# Side-chain replacements in an antibody Fv against a phage tail assembly chaperone

## The starting design

The target was a phage tail assembly chaperone from Anaerobutyricum hallii, possibly a single domain of it.

Target sequence: MNLVEKLLSIDKTTLTEEITEKYESCNMKKWTGDGTIIIRRIRDRKKTDIQSMCLDFNKGKYNGQLFESKLMTLVEGIVQPSLKDESLIEHFGAGDPMGLAELLFNGEIDDIADAIEEVGKKENIEETVKN

Starting Fv: VH: QVQLQESGPGLVAPSQSLSITCTVSGFSLSSYRMNWVRQPPGKGLEWLGMILVNGEAYYNSALKSRLSISKDNSKSQVFLKMNSLHTDDTARYYCARLTFFDENYWGQGTTVTVSS VL: DIVLTQSPASLSASVGETVTITCRASGNIGYRLAWYQQKQGKSPQLLVYYVFLLADGVPSRFSGSGSGTQYSLKINSLQPDDFGSYYCQHLDLISTFGGGTKLEIK

Folding the sequences together gives this model.
Amino acid sequence: MNLVEKLLSIDKTTLTEEITEKYESCNMKKWTGDGTIIIRRIRDRKKTDIQSMCLDFNKGKYNGQLFESKLMTLVEGIVQPSLKDESLIEHFGAGDPMGLAELLFNGEIDDIADAIEEVGKKENIEETVKN
Amino acid sequence: QVQLQESGPGLVAPSQSLSITCTVSGFSLSSYRMNWVRQPPGKGLEWLGMILVNGEAYYNSALKSRLSISKDNSKSQVFLKMNSLHTDDTARYYCARLTFFDENYWGQGTTVTVSS
Amino acid sequence: DIVLTQSPASLSASVGETVTITCRASGNIGYRLAWYQQKQGKSPQLLVYYVFLLADGVPSRFSGSGSGTQYSLKINSLQPDDFGSYYCQHLDLISTFGGGTKLEIK
């Protein structure tokens, strides 16, 4: 059965399922005793929009906006704990979800952002190598 | 699943008080702040105020002397009270769960007419 | 309180045209700006949050931009379903809406 025929047999809702995995956070382990968080693949359009934050603010000035784009990557890419949880935002005085990401994950922001970027890619590579 | 429903008096006389109840389901008021917004006929949206998860409330500065927002988490209800009504307080009143994100829910609104 | 000044207050455009609605803030609001569409007799619906990010299900012909005090909503290739009113909103402890833009399609 060719790829077109395989695609015709799947439902549209399958295409919209979230792809998630576990990630072990040093900060969460330290604070709560349970380091496991749930991260997800961000859809390519949203990922591109987040990356464009570096370009939109000061035509040709990039250094400050890169950090904000990483914080937004955590906000959109972490499923659990939700950085959108307003009780957490209020409890820590974070101001907004990006502030909460910075407070909770200081020291691992780059590592988590990289992990979010890589969600699901290893399984796809193995499948594409096979016939 | 998330539902918000406003219930209000419909018609109120000038100088009296307005009380509207927003009943929510599908989420907990212990996890989300809640907003009140109104829209006079043929006019734009006006934010009235917000109640935080912890119960502290913030108000539109132009109206704050007349507004009170409270909630009862156990009943899943948020309350709006507005004193000293004028005819230009005639509007559709919405409760809304407005977040910094794409999870944004509005009630259908309830129309309040302030008239003798 | 932050004041949001929207322009234009109303406009008419034909299907297939591109329109831009602007929102000017009285002070720096960072990323805390959203855009809503409201159709006649309906509750507002979120189009854009954090200045740039499309809400789920919103067509890619909508886009948000801006920084500091100056923000825009652009609608490429207008469709009949796009007519209605559009509002910007600043979200903080004290929030505000812009005055609105009524878009009529000819």
């Amino acid at each position: 059965m060719n790829l077109v025929e395989k695609l015709l047999s799947i439902d549209k809702t399958t295409l919209t399922e979230e792809i998630t995995e576990k990630y072990e956070s040093c900060n969460m382990k330290k604070w709560t005793g349970d380091g496991t968080i749930i991260i997800r693949r961000i859809r390519d359009r949203k990922k591109t929009d987040i990356q464009s934050m570096c370009l939109d603010f000061n035509k040709g000035k990039y250094n400050g906006q890169l950090f904000e784009s990483k914080l937004m990557t955590l906000v959109e890419g972490i499923v659990q704990p939700s950085l959108k949880d307003e009780s957490l935002i209020e409890h820590f005085g974070a101001g907004d979800p990006m502030g909460l990401a910075e407070l909770l994950f200081n020291g691992e922001i780059d590592d988590i952002a990289d992990a979010i970027e890589e969600v699901g890619k290893k399984e796809n590579i193995e499948e594409t190598v096979k016939n | 699943q998330v539902q918000l429903q406003e219930s209000g008096p419909g018609l109120v006389a000038p100088s009296q008080s307005l009380s509207i109840t927003c009943t929510v389901s599908g989420f907990s008021l212990s996890s989300y702040r809640m907003n009140w917004v109104r829209q006079p006929p043929g006019k734009g949206l006006e934010w009235l105020g917000m109640i935080l998860v912890n119960g502290e409330a913030y108000y539109n500065s132009a109206l704050k002397s007349r507004l009170s927002i409270s909630k009862d988490n156990s009943k899943s209800q948020v309350f709006l009270k507005m004193n000293s009504l004028h005819t230009d307080d005639t509007a559709r009143y919405y409760c809304a769960r407005l977040t910094f994100f794409d999870e944004n829910y509005w009630g259908q609104g309830t129309t309040v007419t302030v008239s003798s | 309180d932050i004041v949001l000044t929207q322009s234009p207050a109303s406009l008419s455009a034909s299907v297939g045209e591109t329109v831009t609605i602007t929102c000017r803030a009285s002070g720096n609001i960072g990323y805390r700006l959203a855009w809503y569409q409201q159709k006649q007799g309906k509750s507002p619906q979120l189009l854009v949050y954090y200045v740039f990010l499309l809400a789920d299900g919103v067509p890619s012909r909508f886009s948000g931009s801006g920084s500091g005090t100056q923000y825009s909503l652009k609608i490429n290739s207008l469709q009949p379903d796009d007519f209605g009113s559009y509002y910007c909103q600043h979200l903080d402890l004290i929030s505000t809406f812009g005055g609105g833009t009524k878009l009529e399609i000819k």

Residues are numbered sequentially along each chain. All structures and binding outcomes were computed, and none was measured.

Heavy CDR-H1 and CDR-H2 met target Glu86, Ser87 and Glu90, while CDR-H3 reached Lys46, Val75, Lys84, Asp96 and Pro97. The light chain covered a helical surface including target Met53, Glu68 and Met72, with its framework Tyr49 hydrogen-bonded to Lys46 and Glu76. Each candidate was built on and compared with the baseline, the best design so far.

## The acidic helix and the methionine surface

The first candidate changed heavy Ser30 to Ala, heavy Leu52 to Tyr and light Phe52 to Glu. Predicted affinity decreased sharply. Tyr only grazed target Glu90, and Glu largely gave up the contact with target Met53. Neighboring heavy Val53 also lost Ser87 and Glu90.

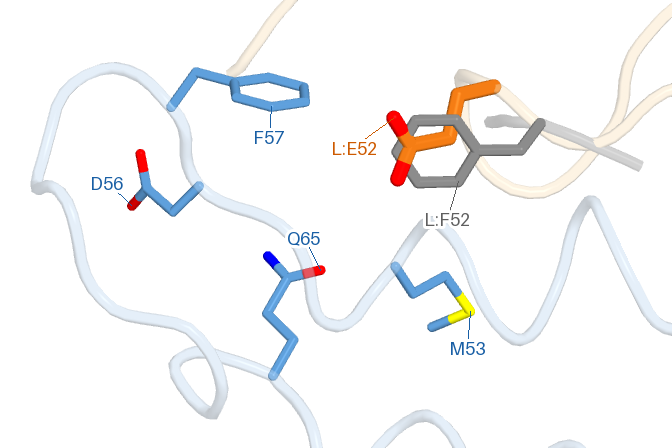
Light Phe52 to Glu near target Met53, with the old side chain gray, the new one orange and target residues blue. These views use one predicted model apiece and draw its polar contacts as dashes; the text counts only contacts that most of the models share.

Replacing light Tyr31 with Phe increased predicted affinity. The ring kept target Glu68 and Met98 and added Met53 and Gln65, suggesting that it settled better between the methionines without its hydroxyl. This candidate became the baseline.

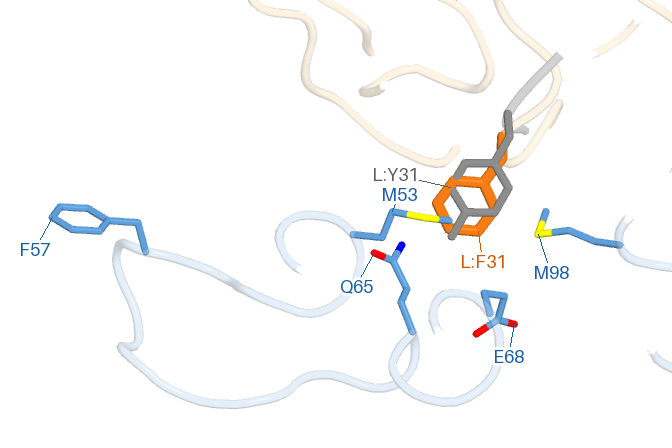
Light Tyr31 to Phe among target Met53, Gln65, Glu68 and Met98.

Heavy Leu52 to His was strongly disfavored by the calculation. His still lay against target Glu90, but heavy Val53 and Asn54 lost their backbone hydrogen bonds to it. Leu probably helped hold the loop in position for those bonds.

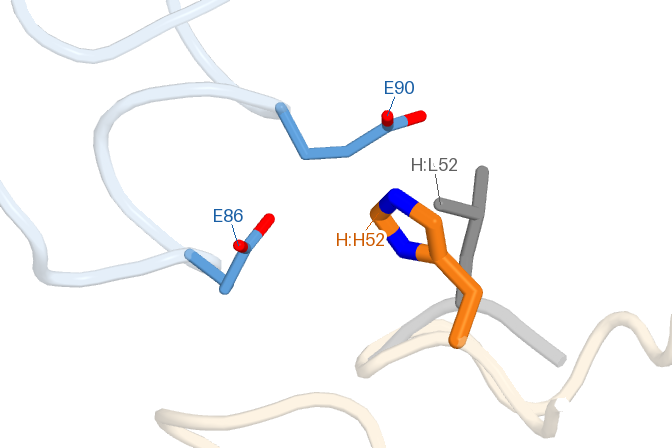
Heavy Leu52 to His beside target Glu86 and Glu90.

Heavy Tyr32 to Phe left predicted affinity essentially unchanged. Either ring only brushed target Glu86, so the hydroxyl appeared dispensable.

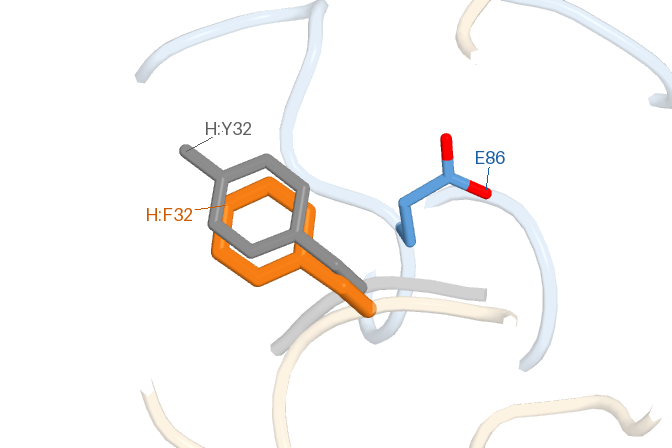
Heavy Tyr32 to Phe near target Glu86.

## CDR-H3 and the loop before target Pro97

Changing heavy Leu98 to Asp, Phe100 to Gly and Phe101 to Leu had a large negative predicted effect. Gly abandoned target Asp96 and Pro97, although Leu101 reached Pro97 and kept Lys84. Asp98 found no steady partner, and its charge may have suited the vicinity of target Glu86 poorly.

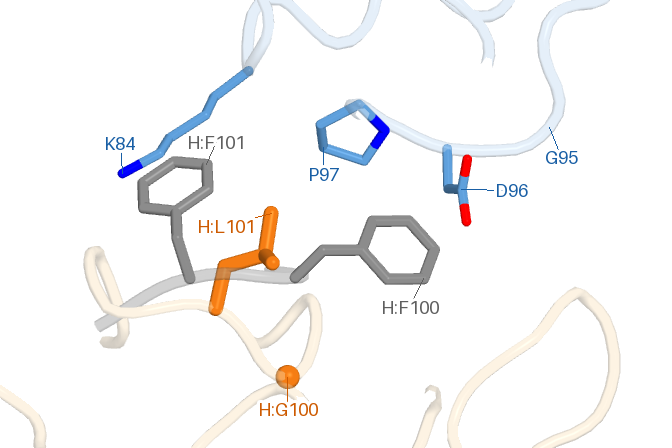
Heavy Phe100 to Gly and Phe101 to Leu near target Lys84, Asp96 and Pro97.

For heavy Phe100 to His, the predicted effect was neutral. His preserved the contacts with target Asp96 and Pro97, suggesting that a more polar ring could serve equally well. The baseline kept Phe.

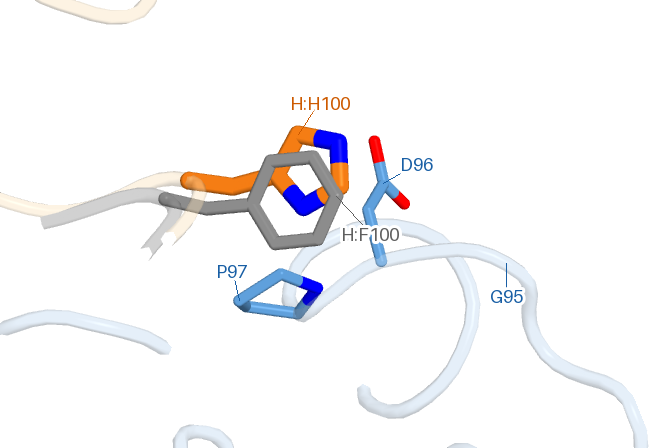
Heavy Phe100 to His against target Gly95, Asp96 and Pro97.

## The light chain on the helical face

Predicted affinity fell when light Phe31 was changed to Trp, Tyr49 to Phe and Phe52 to Thr. Trp retained the old contacts and added a hydrogen bond to target Gln65. However, Phe49 lacked the hydroxyl that had bonded to target Lys46 and Glu76, and the smaller Thr scarcely reached Met53.

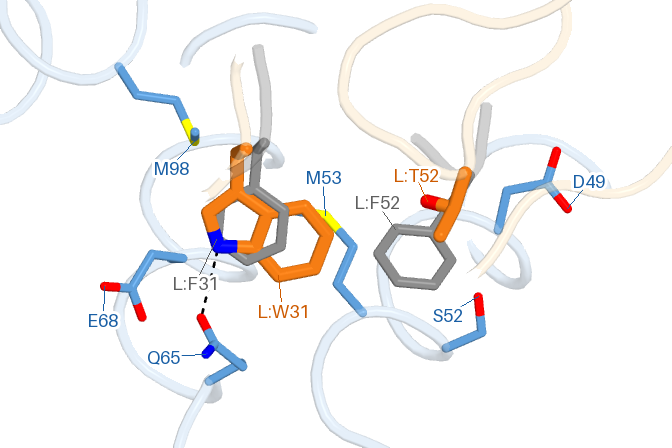
Light Phe31 to Trp and Phe52 to Thr around target Ser52, Met53, Gln65 and Met98.

The calculation disfavored the combination of heavy Ser30 to Asp, light Phe31 to Gly and light Tyr49 to Ser. Both light positions lost all steady contact with the target, a likelier cause than Asp30, which remained marginal to target Ser87.

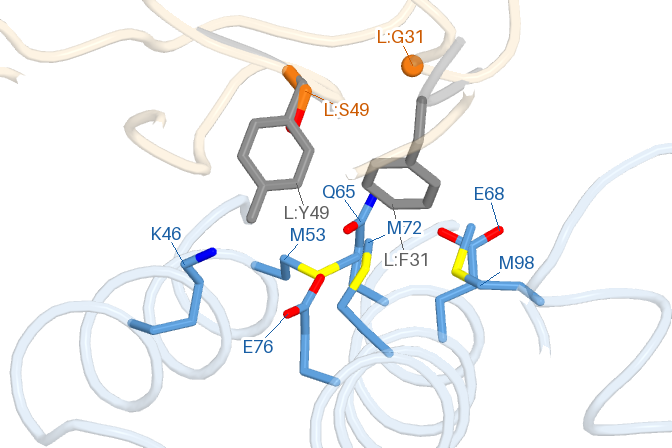
Light Phe31 to Gly and Tyr49 to Ser facing target Lys46, Met53, Glu76 and Met98.

Light Phe52 to His, Leu53 to Met and Leu54 to Ser together had a positive predicted effect. His stayed against target Met53 and added a hydrogen bond to Ser52. The longer, flexible Met extended Leu's contacts with target Asp49 and Met72 to Lys46, Ile50 and Glu76, while Ser preserved a backbone hydrogen bond to Asp49. All three entered the baseline, though their contributions could not be separated.

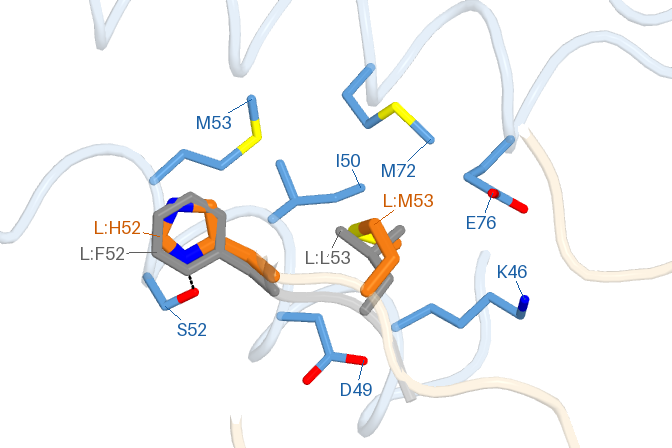
Light Leu53 to Met and Phe52 to His along target Lys46, Asp49, Ser52, Met53 and Met72.

## The heavy loops near target Lys84

Heavy Phe101 to Thr was favored by the calculation and carried forward. Phe had contacted target Lys84 in the baseline, and Thr touched Pro97 as well. Heavy Phe100 also gained target Gly95, so the smaller residue may have let the loop settle, although heavy Asp102 now lay near the like charge of target Glu76.

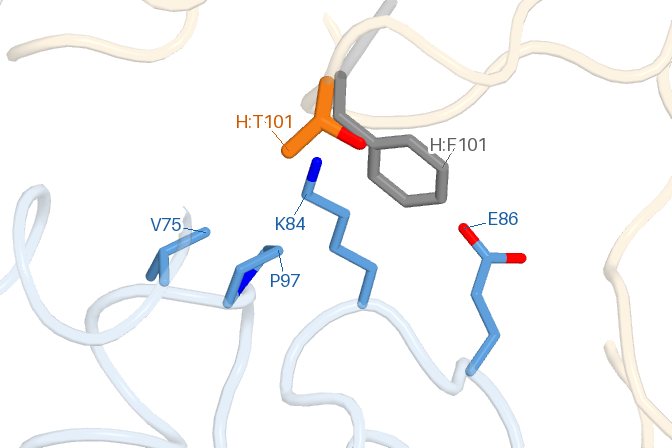
Heavy Phe101 to Thr near target Val75, Lys84 and Pro97.

With heavy Arg33 changed to Met, Val53 to Asn and Thr101 to Phe, predicted affinity dropped steeply. Met could not keep the salt bridge to target Glu86. Asn hydrogen-bonded to target Ser87 but lost Val's side-chain contacts and its backbone bond to Glu90. Phe's added contacts with target Met72, Val75 and Glu76 did not compensate.

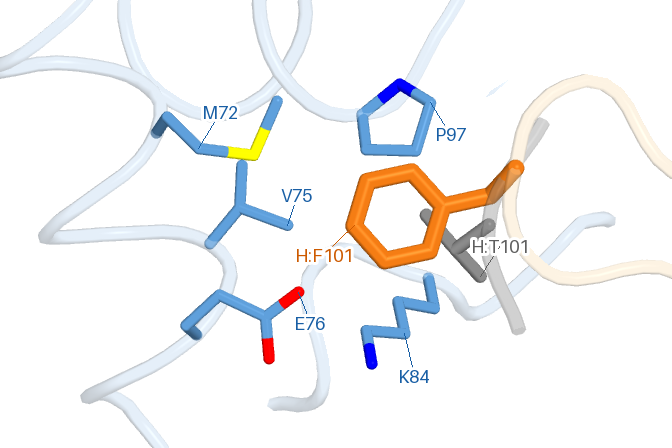
Heavy Thr101 to Phe among target Met72, Val75, Glu76, Lys84 and Pro97.

## The light framework opposite target Glu76

The predicted effect of heavy Leu52 to Val, light Tyr49 to Gln and light Ser54 to Tyr was strongly negative. Gln made neither hydrogen bond to target Lys46 and Glu76, and Tyr54 rested against Asp49 without the backbone bond. Val52 kept target Glu90, but heavy Val53 no longer lay against it.

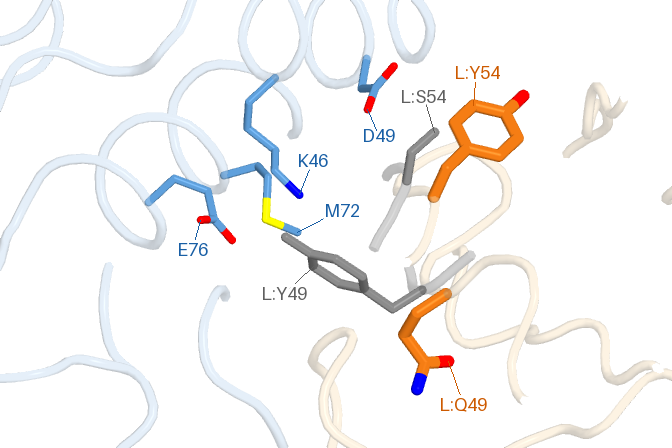
Light Ser54 to Tyr and Tyr49 to Gln near target Lys46, Asp49 and Glu76.

A candidate with heavy Ser30 to Arg, heavy Leu52 to Val and light Tyr49 to Trp decreased predicted affinity. Trp traded Tyr's hydrogen bonds for close contact with target Met72 and Glu76, suggesting that bulk was no substitute. Arg remained peripheral, and Val still touched target Glu90.

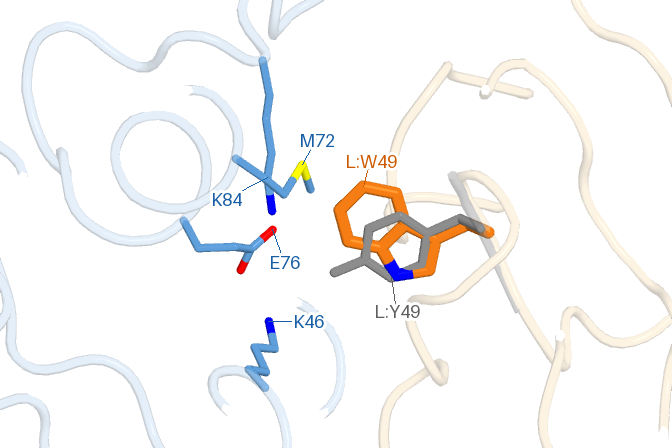
Light Tyr49 to Trp near target Lys46, Met72 and Glu76.

Heavy Leu98 to His, heavy Phe100 to Asn and light Tyr49 to Asn were jointly disfavored by the calculation. Asn100 kept target Pro97 and hydrogen-bonded to Glu86 but left Gly95 and Asp96. Asn49 appeared too short to reach Tyr's partners, and His98, like Leu, only skimmed Glu86.

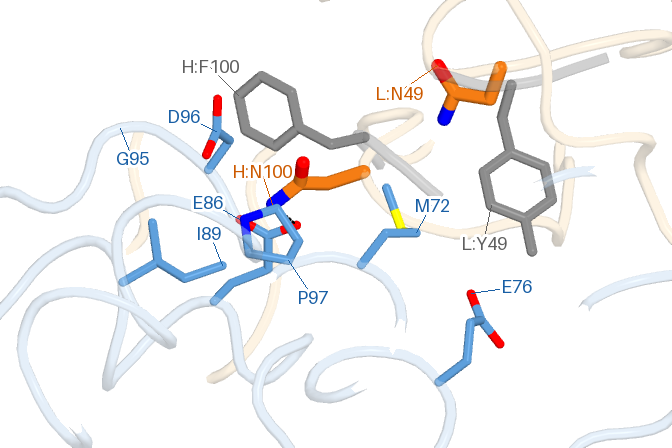
Heavy Phe100 to Asn and light Tyr49 to Asn near target Glu76, Glu86, Asp96 and Pro97.

## What the target wants from a binder

The best design carried heavy Thr101 and light Phe31, His52, Met53 and Ser54. Its predicted affinity was far above that of the starting design, and its interface was modelled with confidence.

Final Fv: VH: QVQLQESGPGLVAPSQSLSITCTVSGFSLSSYRMNWVRQPPGKGLEWLGMILVNGEAYYNSALKSRLSISKDNSKSQVFLKMNSLHTDDTARYYCARLTFTDENYWGQGTTVTVSS VL: DIVLTQSPASLSASVGETVTITCRASGNIGFRLAWYQQKQGKSPQLLVYYVHMSADGVPSRFSGSGSGTQYSLKINSLQPDDFGSYYCQHLDLISTFGGGTKLEIK

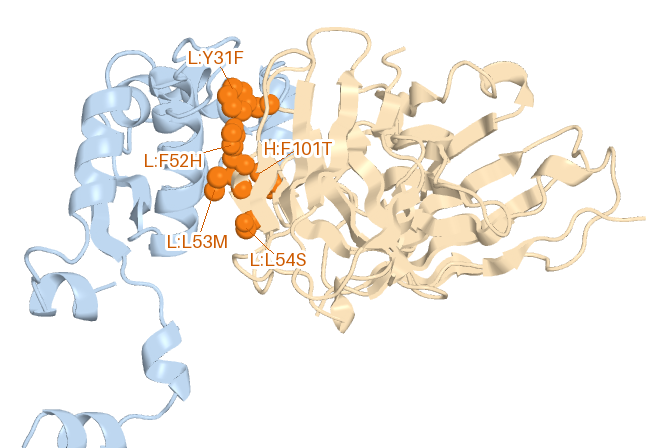
The final complex, with the target pale blue, the binder pale orange and side chains that differ from the start as orange spheres.

On the light chain, the predictions favored Phe at 31, between target Met53 and Met98. As a group, they also favored a hydrogen-bonding ring at 52, a long, flexible hydrophobic side chain at 53 and Ser at 54. Tyr49 appeared to supply both the reach and the hydroxyl for target Lys46 and Glu76. Every candidate replacing it was disfavored, though each carried other replacements.

On the heavy chain, the predictions favored Leu52 and Val53 against target Glu90, Arg33 paired with Glu86, a Phe or His ring at 100 and the compact Thr at 101. The evidence for Arg33 and Val53 came from a combined replacement. The calculations argued against rings at heavy 52, stripping the rings from heavy 100 or light 31, and giving up established hydrogen bonds for added bulk.